# Nanobody design against a Ficus carica jacalin-type lectin

The target is the jacalin-type lectin domain-containing protein from Ficus carica.

Target sequence, possibly one domain of the protein: MYIAKVGPWGGSGGRAWDDKSHTGINTIYLSHGDCIGSFQVIYRNQGSQPIIGVKHQCGADGFKDETIGLGVGEVIVKVSGYFGSARQHTVVRSLTFTTNRRTYGPYGKQEGEHFDFPIQRGVIVGFFGATGDVLDSIGFHLSC

Starting nanobody, numbered sequentially along the chain: EVQLVESGGGLVQAGGSLRLSCVASGIAFSESALAWYRQPPGNERDWVATIFRDHTQYADSVKGRFTVSRDNAKNTLYLQMNSLEPEDTATYYCWDDDNKIWGQGTLVTVSS

Backbone model:
């Protein structure tokens, strides 16, 4: 078993962050408008208090907040979205999370270059990316 | 100064119910990650439940029997404990994960 980095998608701006690897995803909080603003993940921590990830945010005004709560046995099977120009930078414009149960999103605005990553084997165990005023790039750690 | 004060512990018969309270001061209560832990006699402190924003999560041993909640107007965290078992006997502690602060604890004894 090993951990692979997948992505990132987006631009080269912002300040890099890495939530590292955990045992799975419990909840994703994000904000969106013409792009993706903030991003925060609650990670599973088998038998112990869940890991409350850092809120990755700078000052994006007027964005709508969303909560993606994954149920027992619900796992992300595809991450898709768009990246392109907004706010004078290449940033993450839109995100969609597809699980074995439903689709969450699309959030943001589906403009720019499309990316689509189906997860055939493994599970997402963490996220990484970069954030300036908004989410500049995003990727994830995949346990195979 | 951050302070957490637990109350509501006591002696209860198996199958009974009890509600614990934890009054917090000196924290940004509504934005805090707050939890309940318990320490059975002679054992280590075990995680029980966590609340953060609209997220709640429970240890497997208490799922379906215990409910964590909070009242932001009163800066109070609650633990509703139903269908209590002798194995739930412990000192219960409130925990602020942001400030890394424990309360003083409240003893719960479940008799058979």
């Amino acid at each position: 078993m090993y951990i692979a980095k997948v992505g990132p998608w987006g631009g080269s701006g912002g300040r890099a962050w890495d939530d590292k690897s955990h045992t799975g995803i419990n909840t994703i909080y994000l904000s969106h408008g013409d792009c993706i603003g903030s991003f925060q993940v609650i990670y599973r921590n088998q038998g112990s208090q869940p890991i409350i990830g850092v809120k990755h945010q700078c000052g994006a005004d007027g964005f709508k907040d969303e909560t993606i709560g994954l149920g027992v046995g619900e796992v992300i099977v595809k991450v898709s979205g768009y990246f392109g120009s907004a706010r004078q930078h290449t940033v993450v414009r839109s995100l969609t999370f597809t699980t074995n149960r439903r689709t969450y999103g699309p959030y943001g605005k589906q403009e720019g270059e499309h990316f689509d990553f189906p997860i055939q084997r493994g599970v997402i165990v963490g996220f990484f990316g970069a954030t300036g005023d908004v989410l500049d790039s995003i990727g994830f750690h995949l346990s195979c | 100064e951050v302070q957490l004060v637990e109350s509501g512990g006591g002696l209860v018969q198996a199958g009974g119910s009890l509600r614990l309270s934890c009054v917090a001061s000196g924290i940004a209560f509504s934005e805090s990650a707050l939890a309940w832990y318990r320490q059975p006699p002679g054992n280590e402190r075990d995680w029980v439940a966590t609340i953060f924003r609209d997220h709640t999560q429970y240890a497997d041993s208490v799922k379906g029997r215990f409910t964590v909640s909070r009242d932001n107007a009163k800066n109070t965290l609650y633990l509703q404990m139903n269908s209590l078992e002798p194995e739930d006997t412990a000192t219960y502690y409130c925990w602020d994960d942001d400030n890394k602060i424990w309360g003083q604890g409240t003893l719960v004894t479940v008799s058979s």

Every structure and effect described here comes from computational prediction, and none has been measured.

## CDR2 across the target's strands

The first round makes the replacements His55Asn + Gln57Phe in the binder's CDR2, and the predicted effect is strongly positive. His55 hydrogen-bonds to target Asn26 and rests against Asn26 and Ile42, whereas Asn55 hydrogen-bonds to target Tyr29. Gln57 reaches only target Pro50, but Phe57 also covers Asn26 and Ile42, taking over the surface that the histidine leaves. Binder Thr50 loses its contact with target Gln49. An aromatic ring plausibly suits the nonpolar faces of Ile42 and Pro50, although the gain belongs to the pair. This design becomes the baseline.

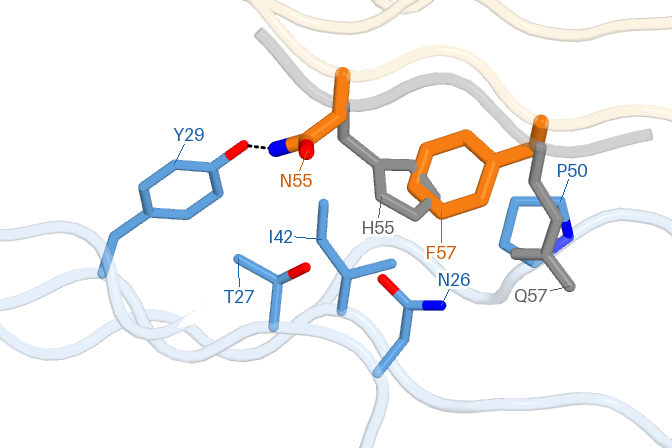
His55Asn + Gln57Phe near target Asn26, Tyr29, Ile42 and Pro50, with old side chains in gray, new ones in orange and target residues in blue. Here and below, any dashes link polar atoms that lie close in one sampled model; the text follows the consensus of the predictions, so the two can differ.

Thr50Tyr + Asp54Gln, also in CDR2, is predicted to be very harmful. In the baseline, Thr50 sits against target Pro50 and Asp54 grazes target Tyr29. The variant cannot be placed reliably on the target, so its contacts are unknown. A tyrosine may be too large for the threonine's space, but the loss of the aspartate could matter too. Neither replacement is kept.

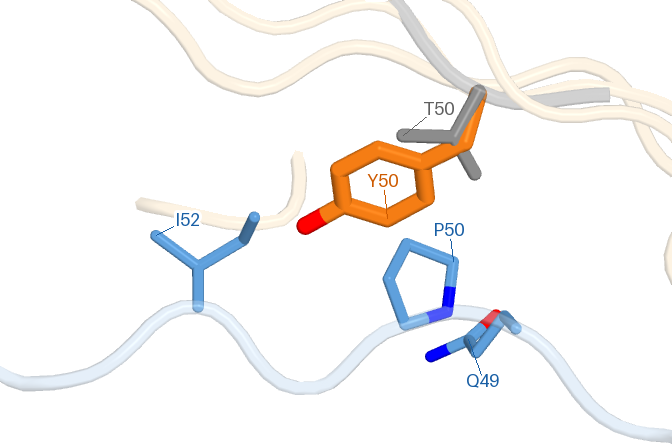
Thr50Tyr beside target Gln49, Pro50 and Ile52.

The next round combines Ala33Gly in CDR1 with Phe57Tyr and is predicted to be harmless, with no gain. Glycine, like alanine, only brushes target Ile52. Tyr57 keeps the ring's contacts with target Asn26, Ile42 and Pro50 and adds a hydrogen bond to Thr27. That bond may do little more than replace one to water, or the glycine may offset it. The baseline stands.

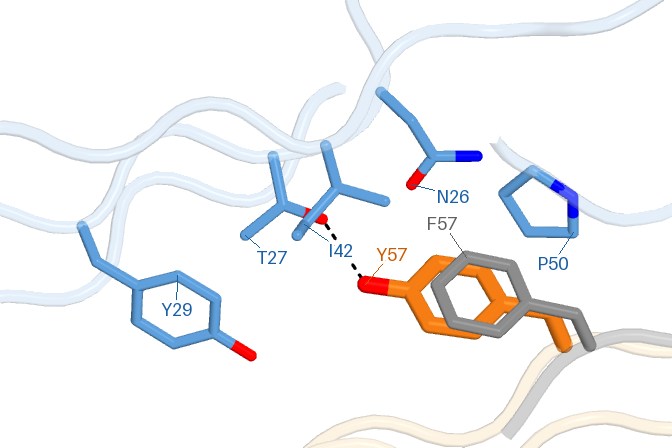
Phe57Tyr among target Asn26, Thr27, Ile42 and Pro50.

For Phe52Ile + Asn55Lys, the predicted effect is neutral. Binder Phe52 spans target Tyr29, Gln40, Ile42 and Ile52, and the smaller isoleucine retains only Ile42 and Ile52. At binder position 55, lysine exchanges the hydrogen bond to Tyr29 for packing against target Thr27. A salt bridge also appears between binder Glu31 and the target's own Lys55. Losses and gains may be cancelling, and the pair is not carried forward.

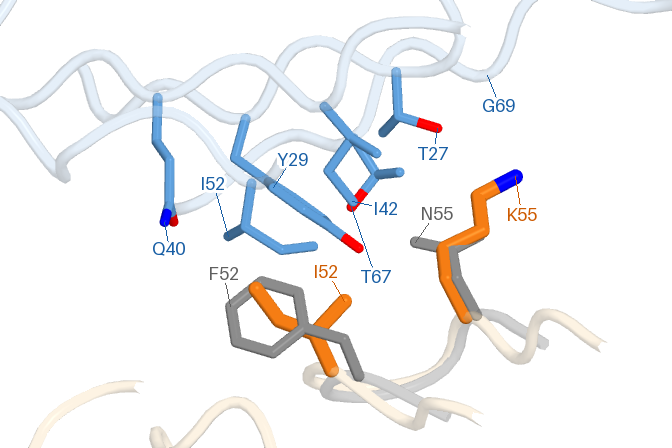
Phe52Ile + Asn55Lys with target Thr27, Tyr29, Gln40, Ile42 and Ile52.

## CDR1, CDR3 and the surface around target Tyr29 and Ile52

Ser32Ala in CDR1 + Asn99Thr in CDR3 is predicted to be helpful. Neither position makes a lasting contact with the target before or after, so the contacts do not explain the gain. An indirect effect on loop shape is possible. Both replacements enter the baseline.

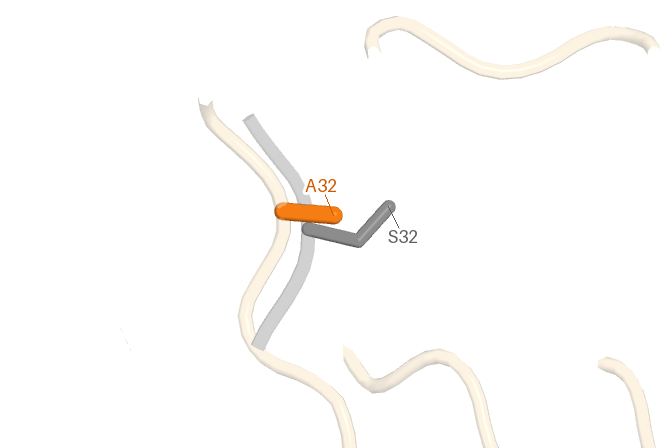
Ser32Ala, with no target residue close enough to be drawn.

With Ala33Ile + Arg53Val, the predicted effect is strongly negative. Ala33 now rests on target Ile52, and isoleucine does the same with more bulk. Arg53 lies against target Tyr29, a contact that the short valine cannot maintain. The binder shifts: its Thr50 moves from target Pro50 to Gln49, and its Asp97 also hydrogen-bonds to Gln49. Crowding at position 33 and lost reach at 53 are both plausible causes. The baseline is retained.

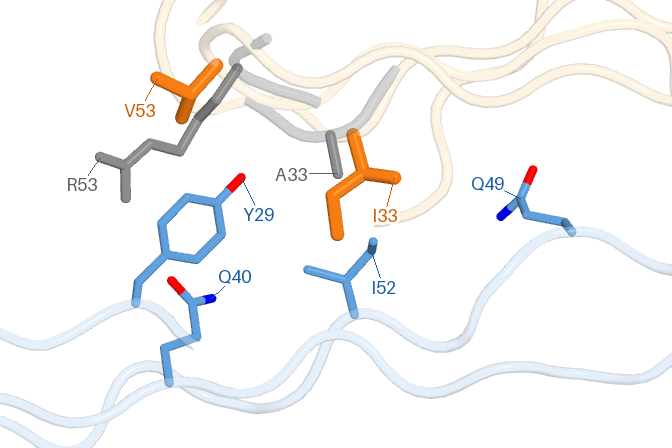
Ala33Ile + Arg53Val near target Tyr29, Gln40, Gln49 and Ile52.

The predicted effect of Phe52Trp + Asp54Trp is also large and negative. Despite its size, Trp52 touches only target Ile52, giving up Tyr29, Gln40 and Ile42. Asp54 hydrogen-bonds to Tyr29 in this baseline, while Trp54 finds no stable partner. The binder again shifts, with Thr50 and Asp97 bonding to target Gln49. Binder Asn55 comes to rest on Tyr29, but Arg53 leaves it. The two large rings seem unable to fit the original arrangement, and both are dropped.

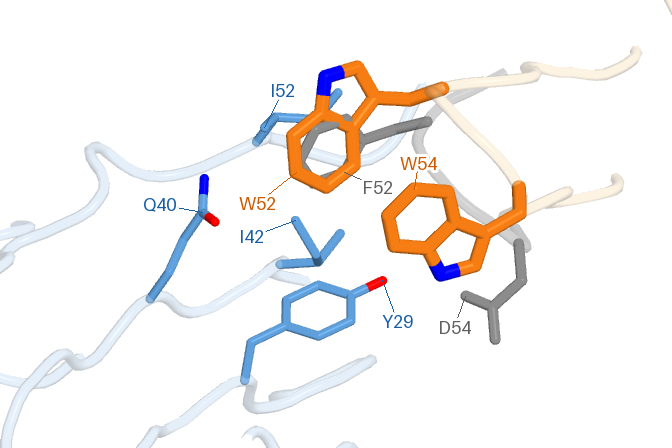
Phe52Trp + Asp54Trp facing target Tyr29, Gln40, Ile42 and Ile52.

Asn55Phe, made alone, is predicted to be very harmful. Asn55 hydrogen-bonds to target Tyr29 and touches Ile42, whereas the phenylalanine lies against Thr27, Ile42 and Thr67. Its neighbours rearrange: binder Phe52 loses Tyr29, Thr50 trades target Pro50 for Gln49, and Arg53 gains a hydrogen bond to target Gln40. A rigid ring here appears to win local contact at the expense of the rest of CDR2. Asn55 stays in the baseline.

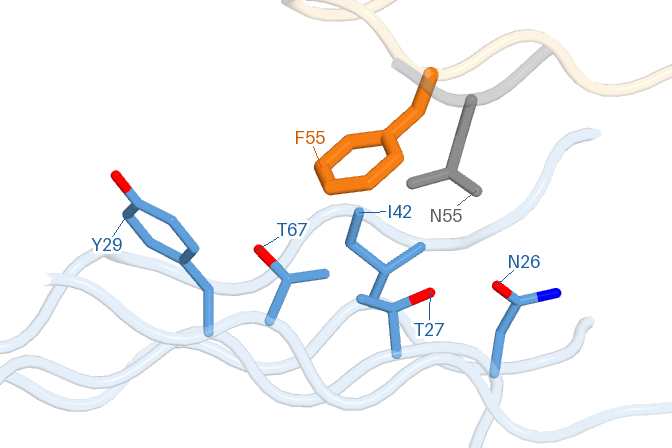
Asn55Phe beside target Thr27, Tyr29, Ile42 and Thr67.

Ala33Phe + Phe57Tyr has a strongly negative predicted effect. The baseline has Ala33 on target Ile52 and Phe57 on Asn26, Ile42 and Pro50, but the variant yields no trustworthy binding position. Since Tyr57 is tolerated alongside Gly33, the likelier cause is a phenylalanine that overfills the space next to target Ile52. The pair is discarded.

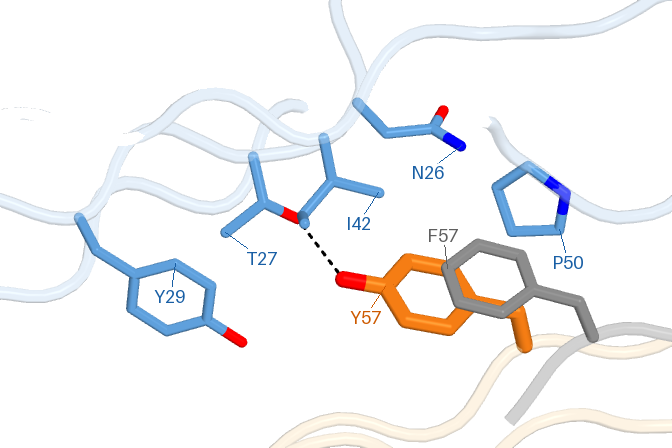
Phe57Tyr near target Asn26, Thr27, Ile42 and Pro50.

On its own, Arg53Lys is predicted to be harmless. Lysine lies against target Tyr29 as arginine does, which suggests that a long, positively charged side chain serves here without needing the guanidinium group. With nothing gained, the baseline keeps arginine.

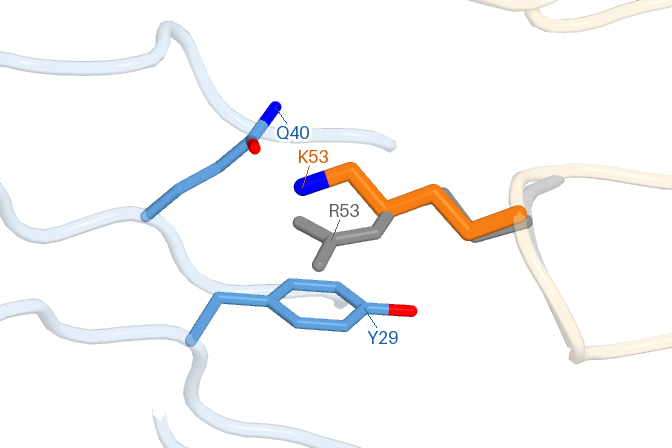
Arg53Lys next to target Tyr29 and Gln40.

Arg53Tyr + Phe57Gly is predicted to do substantial harm. The variant has no dependable placement, so new contacts cannot be read. Glycine necessarily removes the ring that covers target Asn26, Ile42 and Pro50, while tyrosine replaces the flexible, charged chain on target Tyr29. Either could be responsible, and neither is kept.

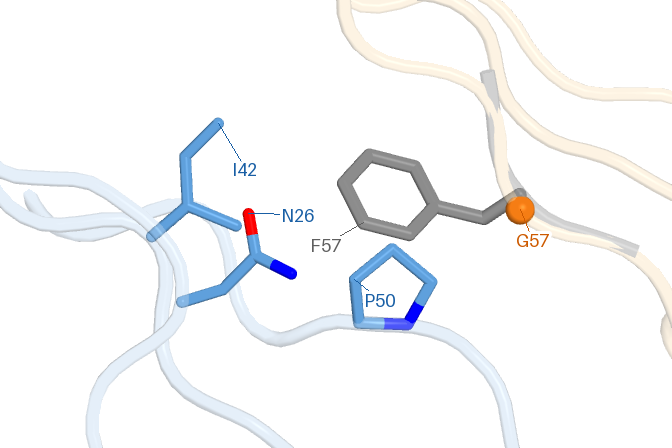
Phe57Gly near target Asn26, Ile42 and Pro50, with the variant laid onto the earlier design's pose.

## CDR2 between target Thr27 and Pro50

Asn55Lys returns as a single replacement, and its predicted effect is positive. The hydrogen bond to target Tyr29 goes, while the lysine keeps contact with Ile42 and extends to Thr27. Its flexible hydrocarbon stem can plausibly lie along these residues with the charge left in water, without the rearrangement that phenylalanine brings. The result also suggests that Phe52Ile masks a benefit in the earlier pairing, although the two rounds start from different baselines. Lys55 is carried forward.

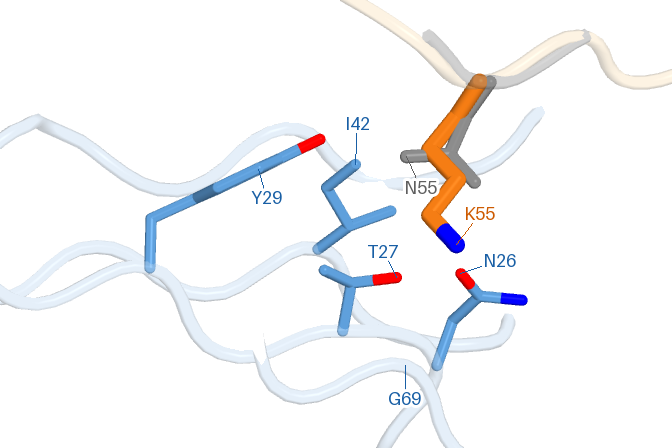
Asn55Lys alongside target Thr27, Tyr29 and Ile42.

Phe52Val + Asp54Phe is predicted to be very harmful. Val52 still touches target Tyr29, Ile42 and Ile52 and forms a backbone hydrogen bond to Tyr29, but it does not reach Gln40. Phe54 gives up the aspartate's hydrogen bond to Tyr29 and makes no persistent contact. Binder Lys55 comes off Ile42, while Asp97 gains contact with target Ile52. As with tryptophan, an aromatic at position 54 seems to offer nothing in return for the lost bond, though the valine may share the cost. The baseline is unchanged.

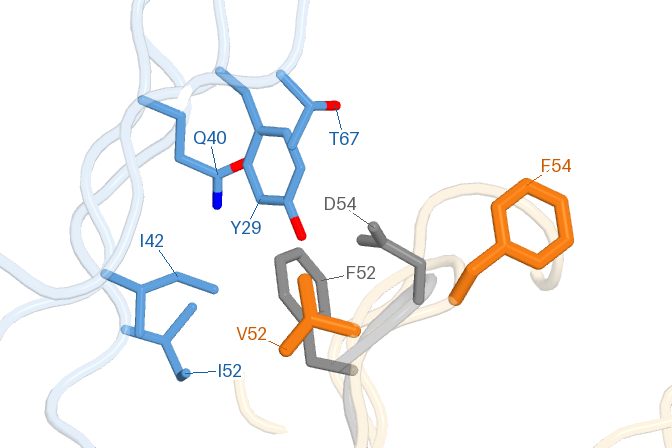
Phe52Val + Asp54Phe near target Tyr29, Gln40, Ile42 and Ile52.

For Ala33Gly + Phe52His, the predicted effect is negative. Gly33 only grazes target Ile52, where alanine packs against it. His52 keeps target Tyr29 and Ile52 and adds a backbone hydrogen bond to Tyr29, but loses Gln40 and Ile42. Binder Lys55 also leaves Ile42, Thr50 leaves target Pro50, and Arg53 approaches the like charge of target Lys55. New hydrogen bonds from binder Tyr37 and Asp97 to target Gln49 do not compensate. Because Gly33 is tolerated in an earlier pair, the smaller, more polar ring is the likelier cause. Neither replacement is adopted.

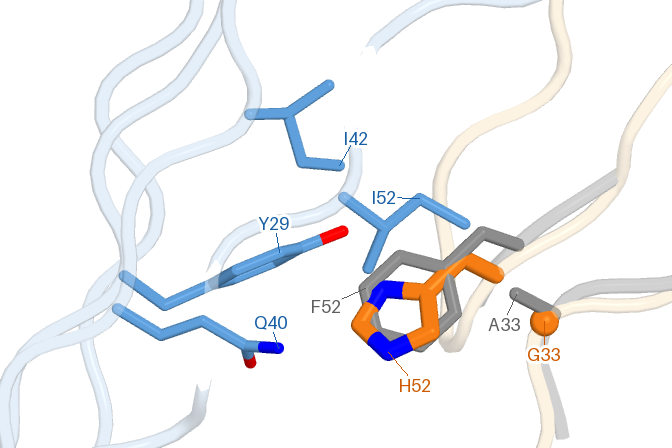
Ala33Gly + Phe52His against target Tyr29, Gln40, Ile42 and Ile52.

The round with Thr50Asn + Phe52Leu gives a large negative predicted effect, and the variant's position on the target is too uncertain to interpret. Asparagine lacks the methyl group that threonine can offer target Pro50, and leucine lacks the flat ring that spans target Tyr29, Gln40, Ile42 and Ile52. Weakening both nonpolar contacts together may be too much. The baseline holds.

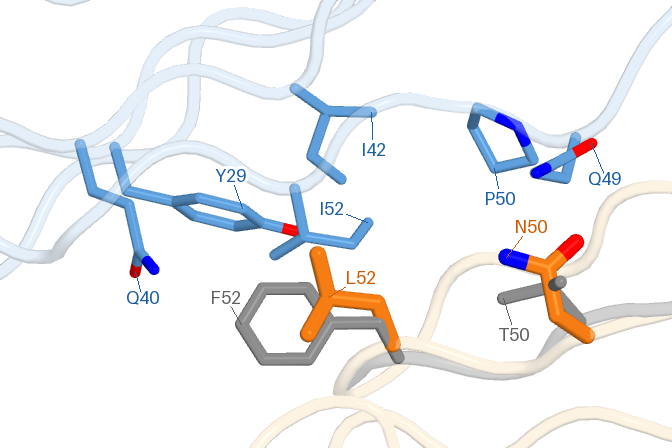
Thr50Asn + Phe52Leu near target Tyr29, Ile42, Pro50 and Ile52, with the variant laid onto the earlier design's pose.

Phe52Trp + Arg53Lys is predicted to be strongly harmful. This time Trp52 keeps all of phenylalanine's partners, but the residues around it let go. Binder Lys53 and Asp54 lose their contacts with target Tyr29, and binder Lys55 loses Ile42. Thr50 moves from target Pro50 to Gln49, which Asp97 also bonds to. Since Arg53Lys alone is harmless in an earlier baseline, the larger ring probably displaces its neighbours. The pair is set aside.

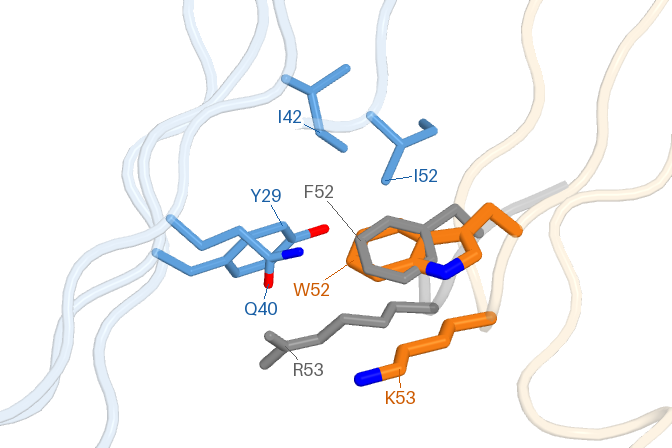
Phe52Trp + Arg53Lys with target Tyr29, Gln40, Ile42 and Ile52.

With Thr50Tyr + Arg53Leu, the predicted effect is strongly negative. Tyr50 keeps the contact with target Pro50 and adds target Ile52, and Leu53 lies against Tyr29 as arginine does. These contacts do not account for the loss. Both pairs containing Tyr50 fare badly, which casts suspicion on its bulk, but removing the charge at position 53 could also matter. Neither is carried forward.

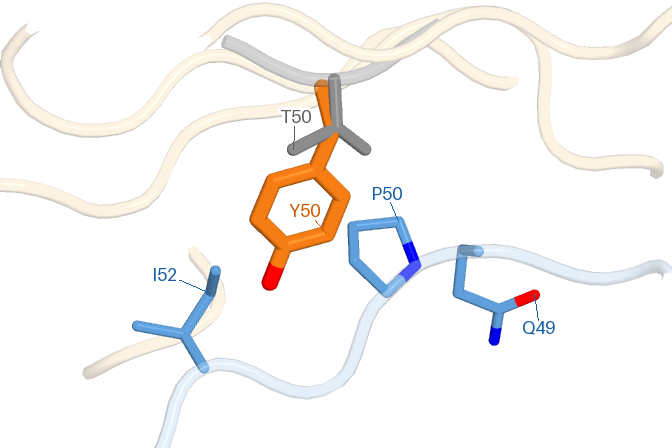
Thr50Tyr beside target Gln49, Pro50 and Ile52.

## The resulting interface

The best design carries Ser32Ala + His55Lys + Gln57Phe + Asn99Thr relative to the start. It is predicted to be a large improvement, and its interface is modelled with confidence.

Its sequence is: EVQLVESGGGLVQAGGSLRLSCVASGIAFSEAALAWYRQPPGNERDWVATIFRDKTFYADSVKGRFTVSRDNAKNTLYLQMNSLEPEDTATYYCWDDDTKIWGQGTLVTVSS

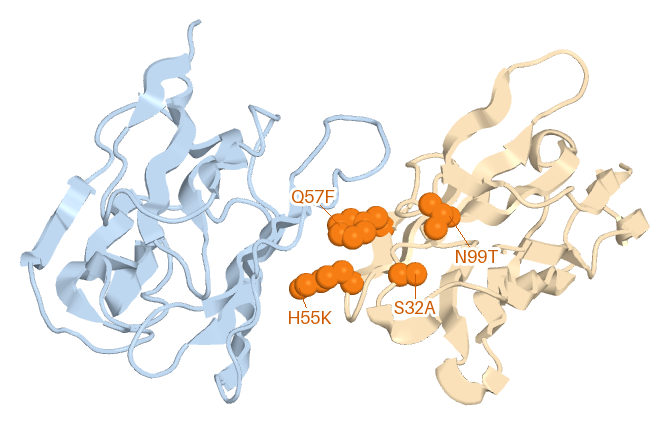
The whole final complex, with the target in pale blue, the binder in pale orange and side chains that differ from the start as orange spheres.

The predictions favor an interface carried mainly by CDR2. Binder position 52 is best served by phenylalanine, spanning target Tyr29, Gln40, Ile42 and Ile52. Position 57 favors phenylalanine, with tyrosine apparently tolerated, over target Asn26, Ile42 and Pro50. At position 55, flexible lysine along target Thr27 and Ile42 is preferred to asparagine. Target Tyr29 is well met by arginine or lysine at binder position 53 and a hydrogen-bonding aspartate at 54.

Small residues are favored at the flanks, with binder Ala33 on target Ile52 and Thr50 on Pro50, while framework Trp47 lies against the target's Ser48, Gln49 and Pro50 loop. Ala32 and Thr99 are worth keeping together, although their role is unexplained.

The clearest replacement to avoid is phenylalanine at binder position 55. On evidence from pairs only, the predictions also disfavor bulk at 33 and 50, tryptophan or smaller side chains at 52, uncharged residues at 53, aromatics at 54 and loss of the ring at 57. Extra contacts alone are a poor guide: new hydrogen bonds to target Gln49 repeatedly accompany worse predictions when binder Thr50 slips off Pro50.